Designing a helical minibinder against the NADH:ubiquinone oxidoreductase 24 kD subunit

A helical phenylalanine, ringed by binder side chains, marks one end of the site on this target, the actinomycete 24 kD subunit of NADH:ubiquinone oxidoreductase. Every structure and outcome described here is computed, not measured.

Target sequence: MIDHQLPEGVEQHFHAHFDDEPVDMNDTATNIDDATVAELEELAGRYPNKQSAMIPMLHLVQSVDGHVTGEGVRHIARILEVTEAQVLGVVTFYTMFYRRKVGKHLVGVCTTSLCATMGGDLIYDAVKKHAAGKEDLFTVERVECNAACDFAPVMMLNWEFMDNMTPRKAVDILDRLEAGREVRSTRGPEITSWRDNERVLAGFYDGKADEGPAAGQASLAGLDVLRESTATEHEGRR

Starting binder sequence: QSFRERANKALRIFYQFALSLRRNRKNFDPDDLREVFTKFYKDIEKDVPDEYKELVKDLYDYIDYFLKN

Here is the predicted structure of the unmutated complex.
């Protein structure tokens, strides 16, 4: 129905972030400095076509500014020799780019598919209520986790999976993060911050290969979802 | 399901692997993952409107580079 603003075929309740406002191109605030510009230029050189660097460059901007900023868009457009409109088109096409500041931790509660039937909305409500007034620390959103059903309900913390959630477990995790206490993903090492993970997604690795537990069945479940998606040309009508 | 939805689903799944691969490289063969994403790209490429072909190509190049390196 809302063909002008929402991705087609996604249930209209799914949003990448809680604010649909466009990038504020009139705001010049940024943490991008000469070192960041050098890293953006390095990314531009990694790909056969420099325009292919746009996705990782946007992740770097998010790691530095906490969202896609107008200054980030300007630097990317200049370095890649594309228009700002072309960069903004990528920002709006991919749902993983945020146009307003994200807190230290991005908390995505899965409320679709099996997670919905297993209480995902109750988890979302509890997390949202608990995070209220703590926007510097937590940004809470609804997500589609695409995880195998065996681990539902799922909460995504800085894009790390937290499996088998309940409202109490989720709130306890937020309390531990607020207290500065150690929290580990059920599938990976210690949770640090969304910006730290954005830097890794940009392609500046944190040296943590081979740290944490060996990949388990849960870590491989996303691959099976992708294989099933490519095996059918439909959205998985099965 | 639109190509936009399929592209974003692939990217969300890739993020899971990008973070996990750095922590568990010994339990994955990156070439197996690259094969899955290459097949995905070839499948979605058939349906991509001309105006979005560069976007999908950029997605593939990003994923491919990450998995090679």
């Amino acid at each position: 129905m809302i063909d002008h603003q929402l991705p087609e075929g996604v249930e209209q309740h799914f949003h990448a972030h809680f604010d649909d406002e466009p990038v504020d191109m009139n705001d010049t605030a940024t943490n991008i400095d000469d070192a960041t510009v050098a890293e953006l230029e390095e990314l531009a050189g990694r790909y056969p076509n420099k325009q292919s660097a746009m996705i990782p460059m946007l992740h770097l901007v998010q790691s530095v500014d906490g969202h896609v900023t107008g200054e980030g868009v300007r630097h990317i457009a200049r370095i890649l020799e594309v228009t700002e409109a072309q960069v903004l088109g990528v920002v709006t096409f991919y749902t993983m780019f945020y146009r307003r500041k994200v807190g230290k931790h991005l908390v995505g509660v899965c409320t679709t598919s099996l997670c919905a039937t297993m209480g995902g909305d109750l988890i979302y409500d509890a997390v949202k209520k608990h995070a209220a007034g703590k926007e510097d620390l937590f940004t809470v959103e609804r997500v589609e986790c695409n995880a195998a059903c065996d681990f539902a309900p799922v909460m995504m913390l800085n894009w790390e999976f937290m499996d088998n959630m309940t409202p109490r477990k989720a709130v306890d995790i937020l309390d531990r993060l607020e207290a500065g206490r150690e929290v580990r993903s059920t599938r990976g090492p210690e949770i640090t911050s969304w910006r730290d993970n954005e830097r890794v997604l940009a392609g500046f690795y944190d040296g943590k290969a081979d740290e944490g537990p060996a990949a388990g069945q849960a870590s491989l479940a996303g691959l099976d979802v992708l294989r099933e998606s490519t095996a059918t040309e439909h959205e998985g009508r099965r | 399901q639109s190509f936009r939805e399929r592209a974003n689903k692939a990217l969300r799944i890739f993020y899971q692997f990008a973070l996990s691969l750095r922590r568990n490289r010994k339990n994955f063969d990156p070439d197996d993952l690259r094969e899955v994403f290459t097949k995905f790209y070839k499948d979605i490429e058939k349906d991509v409107p001309d105006e979005y072909k560069e976007l999908v190509k950029d997605l593939y190049d990003y994923i491919d580079y990450f998995l090679k390196n």

That residue is target Phe93, met by the first and third helices of the 69-residue binder. The first helix continues past target Met96, Trp159 and Leu201, while the second lies against target Leu223 and Leu226. All changes are in the binder, and each variant is made from and compared with the working design, initially the starting sequence.

1. L11H with N24D gives a better predicted binder. In the first helix, His11 keeps the leucine's contact with target Tyr94, adds Met96 and Phe97, and hydrogen-bonds to target His59. Binder Tyr15 switches its hydrogen bond from that histidine to target Glu198. In the following loop, Asp24 loses the asparagine's bond to the backbone of target Pro213. A ring that can both pack and hydrogen-bond plausibly suits position 11, though neither change is tested alone. Both enter the working design.

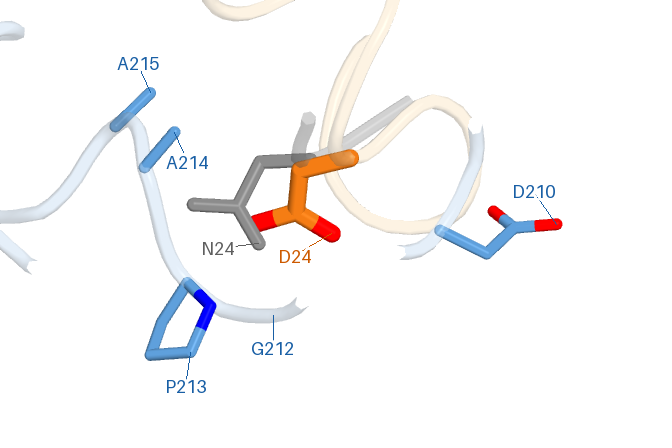
N24D beside target Asp210 and Gly212 to Ala215, with the old side chain gray, the new one orange and target residues blue. Dashes in these pictures mark polar contacts in a single prediction; the text goes by what most predictions agree on, which may be fewer bonds.

2. D58Y and F66L, both in the third helix, leave predicted binding about the same. Tyr58 extends the aspartate's contact with target Ser52 to Met54, Ile55 and Val90, and hydrogen-bonds to Gln51. Leu66 only grazes target Leu201 and Tyr205, where the phenylalanine rested. Gain and loss may cancel, and neither change is kept.

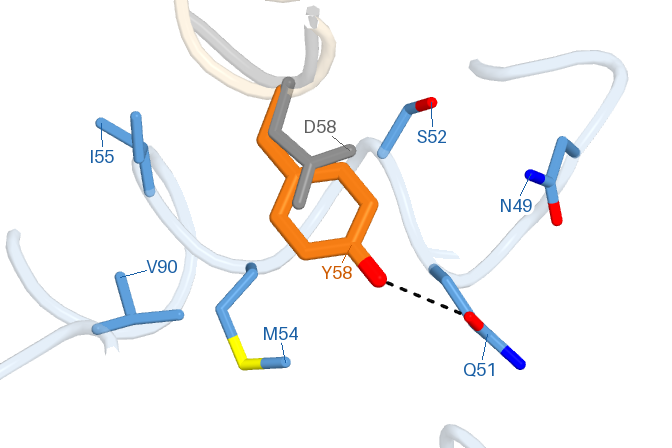
D58Y with target Gln51, Ser52, Met54, Ile55 and Val90.

3. Combining D43T with Y62W makes no clear predicted difference. Position 43 stays at the fringe, near target Thr230. Trp62 preserves the tyrosine's contacts with target Ile55 and Pro56 and its bond to the Leu201 backbone, and also reaches His59. The larger ring seems to fit without benefit, so the working design stands.

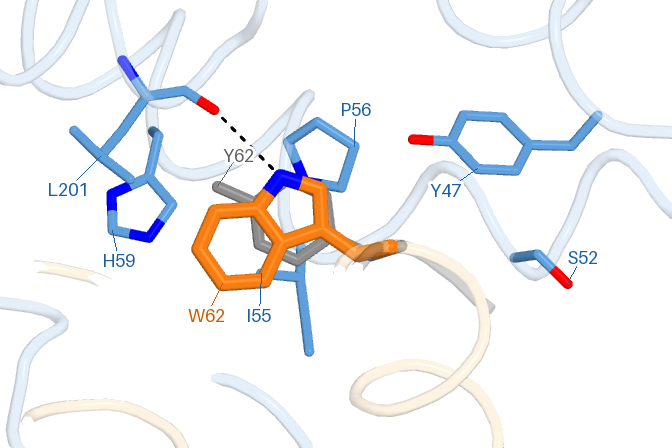
Y62W with target Ile55, Pro56, His59 and Leu201.

4. With F17L and Y62S, predicted binding is roughly unchanged. Leu17 retains target Ser219 and Leu223 but loses Leu220. Ser62 touches only target Pro56, giving up Ile55 and the backbone hydrogen bond. The contacts do not explain why these losses cost so little. The variant is set aside.

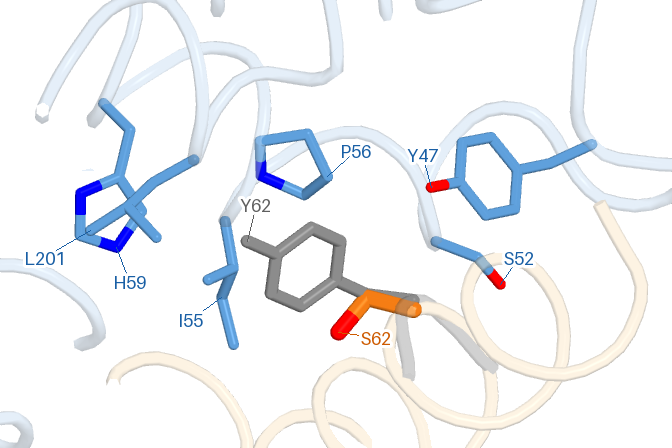
Y62S with target Ile55, Pro56, His59 and Leu201.

5. The pair R4L and L19E is predicted to impair binding. Leu4 still meets target Phe93, as the arginine did, and adds Val10. Leu19, in the first helix, lay against target Glu160, Asn197, Val200 and Leu201; glutamate keeps only Val200 and brings a negative charge close to Glu160 and Asp206. Repulsion and lost hydrophobic contact are the likely causes. Both changes are dropped.

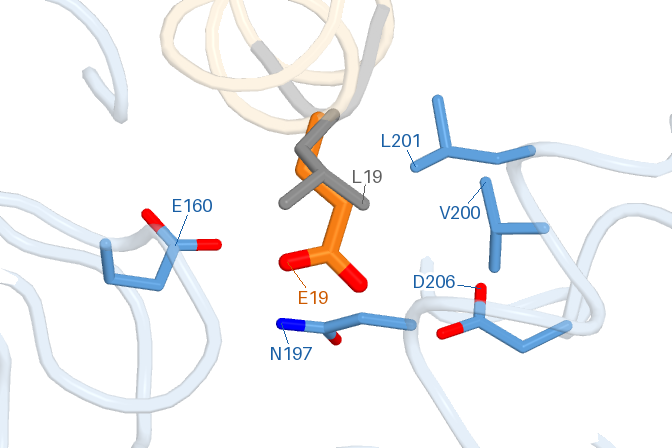
L19E with target Glu160, Asn197, Val200, Leu201 and Asp206.

6. N8W plus I13F, both in the first helix, yields a poorer predicted binder. Asn8 hydrogen-bonded to the backbone of target Phe93 and Thr95; tryptophan loses these bonds, though it still bonds to Thr95 itself. Phe13 touches target Asn146 and Leu226, as isoleucine did. Binder His11 and Tyr15 also lose their bonds to target His59 and Glu198. A bulky ring at position 8 may disturb this polar network. Neither change is retained.

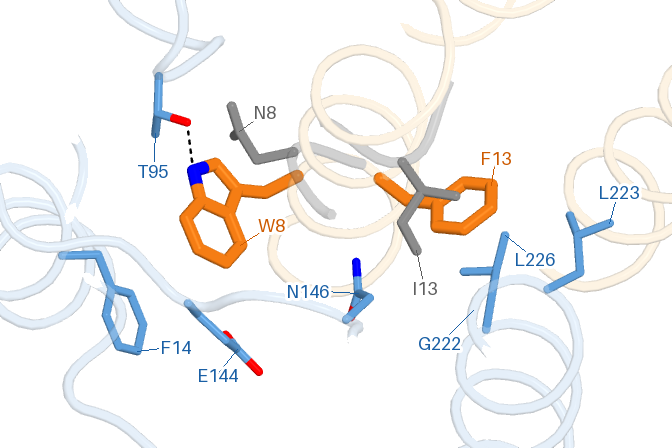
N8W and I13F with target Phe14, Thr95, Asn146 and Leu226.

7. Predicted binding holds about level with R4P and Y65H. Pro4, near the start of the first helix where proline is more easily accommodated, maintains contact with target Phe93. His65 replaces tyrosine against target Arg46 and Tyr47. The working design stays, and the tolerance at position 4 points further to L19E as the problem in variant 5.

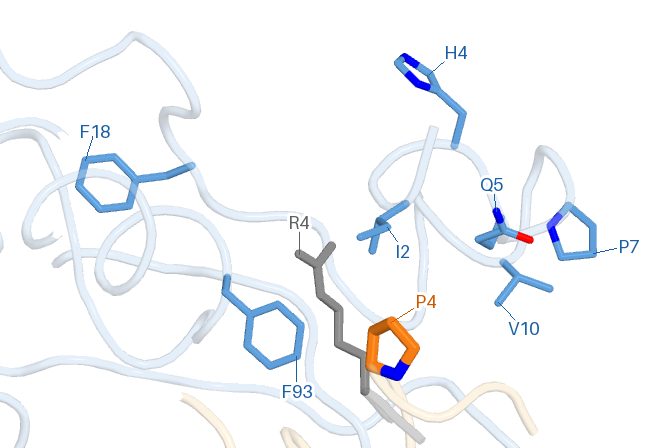
R4P with target Phe93 and nearby residues including Pro7, Val10 and Phe18.

8. Y15W together with F28E is a poorer predicted binder. Trp15 still lies against target Met96, Trp159 and Leu201, but loses the tyrosine's contact with Asn197 and hydrogen bond to Glu198. In the binder loop, Glu28 abandons the phenylalanine's contacts with target Ala215 and Leu220. Either the missing hydroxyl or the lost nonpolar cover could be responsible, and both changes are discarded.

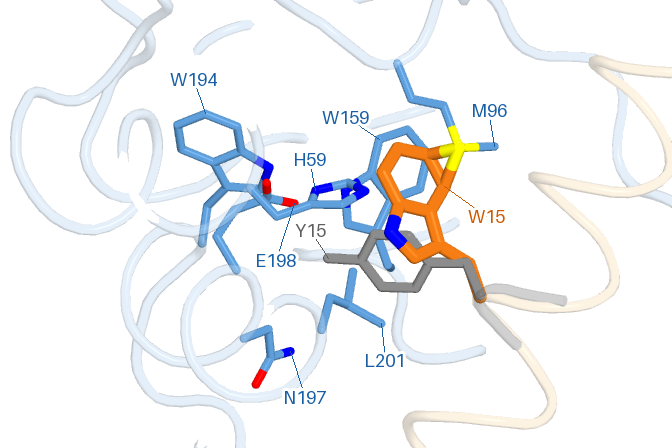
Y15W with target His59, Met96, Trp159, Asn197, Glu198 and Leu201.

9. S2W, R23N and V36Y have little net effect on predicted binding. Position 2 makes no lasting contact with either side chain. Asn23 loses the arginine's salt bridge to target Glu160, but binder Arg22 takes it over, perhaps compensating. In the second helix, Tyr36 keeps target Leu223 while losing the valine's contacts with Leu226 and Arg227. None is carried forward.

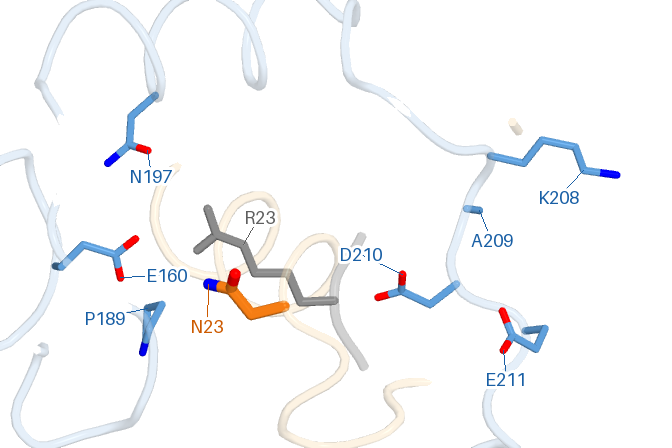
R23N with target Glu160, Pro189 and Lys208 to Glu211.

10. Together, K9A, I13R and Q16D are predicted to impair binding. Position 9 is marginal before and after. Arg13 trades contact with target Asn146 and Leu226 for a bond to the Ala147 backbone. Asp16 gains a salt bridge to target Arg187 and keeps Phe161, but loses the glutamine's contact with Met156. Charged groups may be costly to bury on this partly nonpolar surface, although no change is isolated. All are dropped.

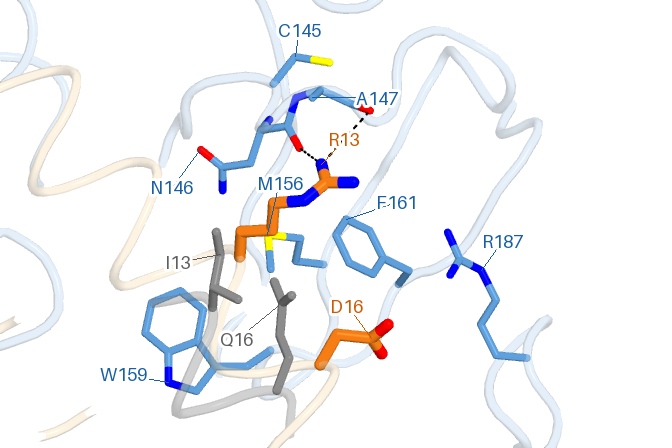
I13R and Q16D with target Asn146, Ala147, Met156, Phe161 and Arg187.

11. The variant carrying D24F and Y65D is a comparable predicted binder. Phe24 settles against target Ala215 and Gly216, where aspartate only brushed the loop, but binder Phe28 loses Ala215. Asp65 keeps target Tyr47 and loses Arg46. Both positions appear permissive, and the working design is unchanged.

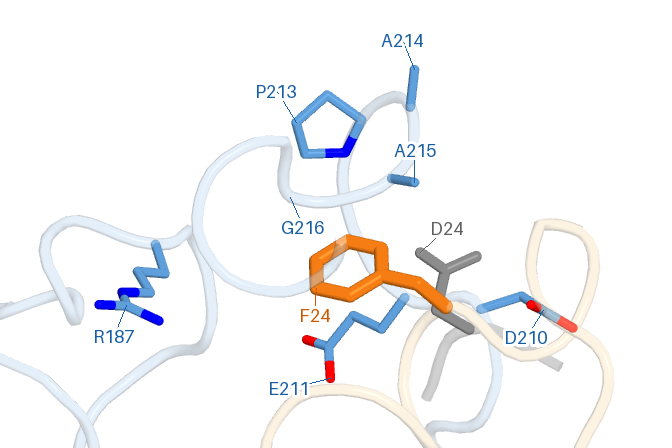
D24F with target Pro213, Ala214, Ala215 and Gly216.

12. Q16I, V36F and Y65N are predicted to improve binding. Ile16 keeps the glutamine's contacts with target Met156 and Phe161 and adds Asn146 and Trp159, while binder Arg12 gains a hydrogen bond to target Asn146. Phe36 touches only target Leu223 and Asn65 only Tyr47, much like their counterparts in variants 9 and 11. A hydrophobic side chain among the methionine and aromatic rings is therefore the likeliest, though unproven, source of the gain. All three changes join the working design.

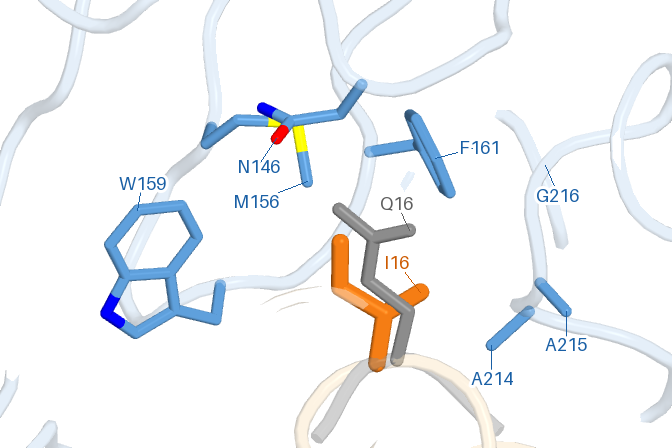
Q16I with target Asn146, Met156, Trp159 and Phe161.

13. R12M and L55I produce no clear shift in predicted binding. Met12 keeps target Met96 and Trp159 but gives up the arginine's bond to Asn146 and salt bridge to Glu144, a bridge that binder Lys9 now supplies. In the third helix, Ile55 reproduces the leucine's contacts with target Val90, Phe93 and Tyr94. Neither is adopted.

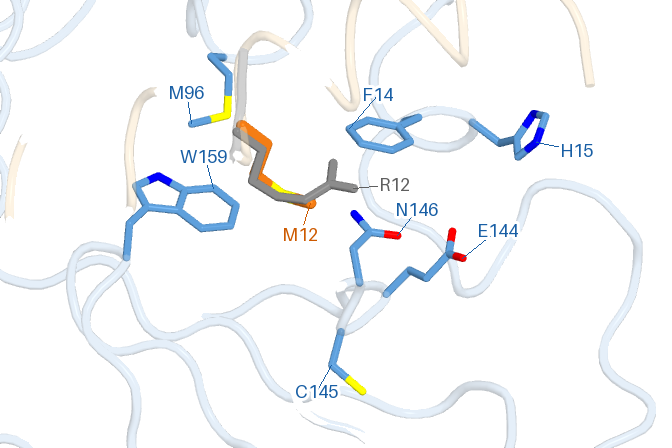
R12M with target Met96, Glu144, Asn146 and Trp159.

14. Introducing I13N, K39R and F40M leaves predicted binding much as it was. Ile13 has no stable contact in the working design; Asn13 hydrogen-bonds to target Asn146, but binder Ile16 loses that same residue. Positions 39 and 40, in the second helix, make no persistent contact before or after. The variant is not kept.

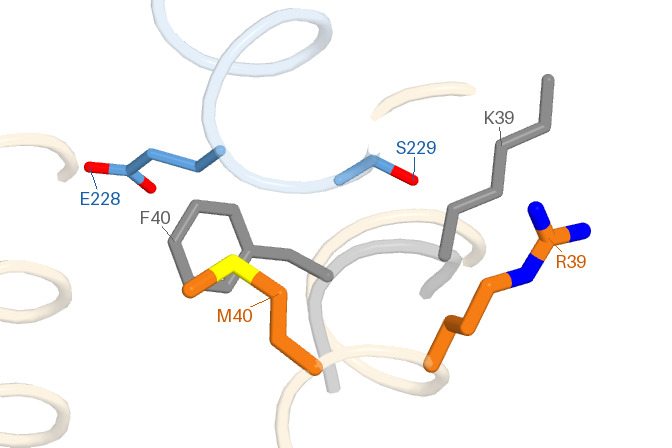
K39R and F40M with target Glu228 and Ser229.

15. D32E with L55I is an approximately equivalent predicted binder. The longer Glu32, in the second helix, just reaches target Gln217 and Leu220, which aspartate did not. Binder Ile55 again matches leucine, consistent with an exchange between similar aliphatic side chains. The working design remains.

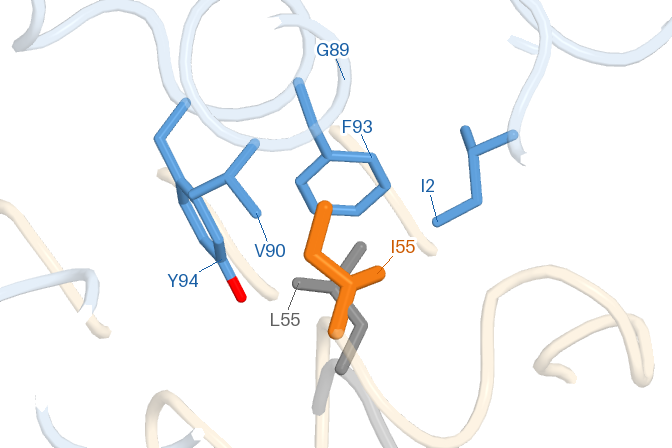
L55I with target Gly89, Val90, Phe93 and Tyr94.

16. For K39R, L55I and F66W, predicted binding scarcely moves. Arg39 comes near the like-charged target Arg227, and binder Ile55 keeps target Phe93 and Tyr94 but loses Val90. Trp66 exchanges the phenylalanine's packing against target Leu201, Gly203 and Tyr205 for hydrogen bonds to the Val200 and Leu201 backbone, apparently an even trade. None is retained.

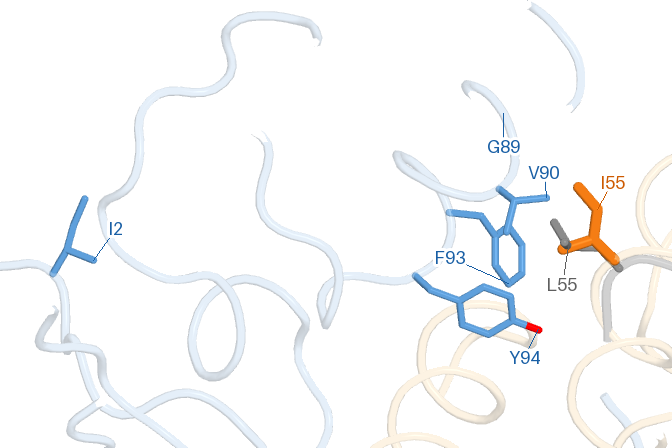
L55I with target Ile2, Val90, Phe93 and Tyr94.

17. R22N, D29Q and E51I are about neutral for predicted binding. Asn22 stays against target Val200 and replaces the arginine's salt bridge to Asp206 with a hydrogen bond, suggesting that a neutral polar group suffices. Binder positions 29 and 51 remain out of steady contact. The changes are not carried forward.

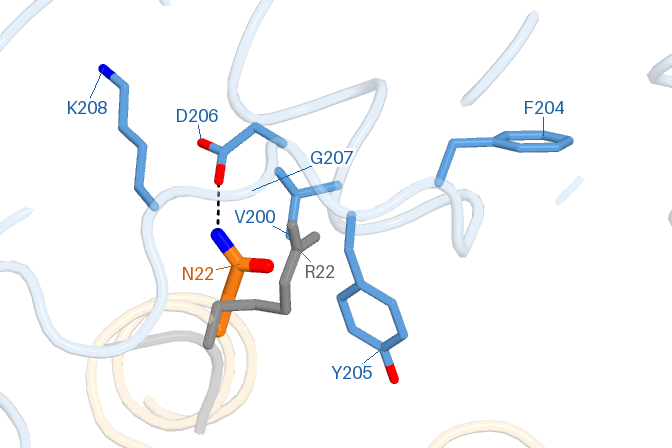
R22N with target Val200, Tyr205 and Asp206.

The best design overall is variant 12, which carries L11H, Q16I, N24D, V36F and Y65N. It is a better predicted binder than the start, and its interface is modelled with confidence.

Final binder sequence: QSFRERANKAHRIFYIFALSLRRDRKNFDPDDLREFFTKFYKDIEKDVPDEYKELVKDLYDYIDNFLKN

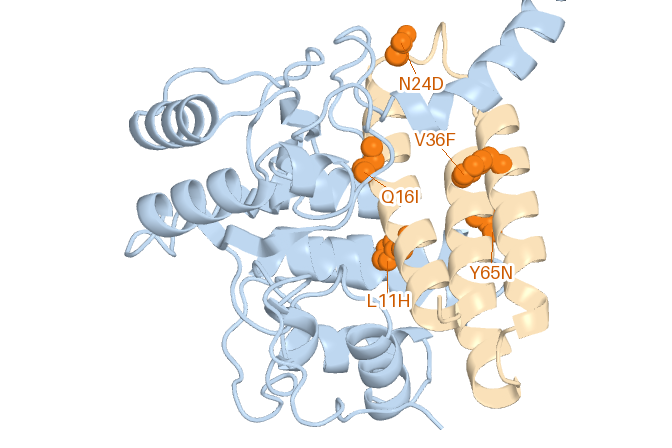
The final complex, with the target pale blue, the binder pale orange and side chains that differ from the start as orange spheres.

Because changes come in groups, preferences at single positions are inferences. The predictions favor an interface carried by the binder's first helix. At one end, Phe3, Ala7, Tyr52 and Leu55 of the binder surround target Phe93, and a compact amide at position 8 bonds to the target backbone. In the middle, polar rings pack while hydrogen-bonding: binder His11 to target His59, and binder Tyr15 to target Glu198. Further along, aliphatic side chains are favored, with binder Ile16 against target Met156, Trp159 and Phe161, and binder Leu19 against target Val200 and Leu201. Basic binder residues flank these contacts and pair with target Glu144, Glu160 and Asp206, although each arginine tested there appears replaceable.

The predictions argue against acidic residues at binder positions 16 and 19 and, less certainly, at 28, and against tryptophan at 8 or 15. The second helix and positions 58, 62, 65 and 66 tolerate varied side chains, and extra contacts there bring no evident predicted gain.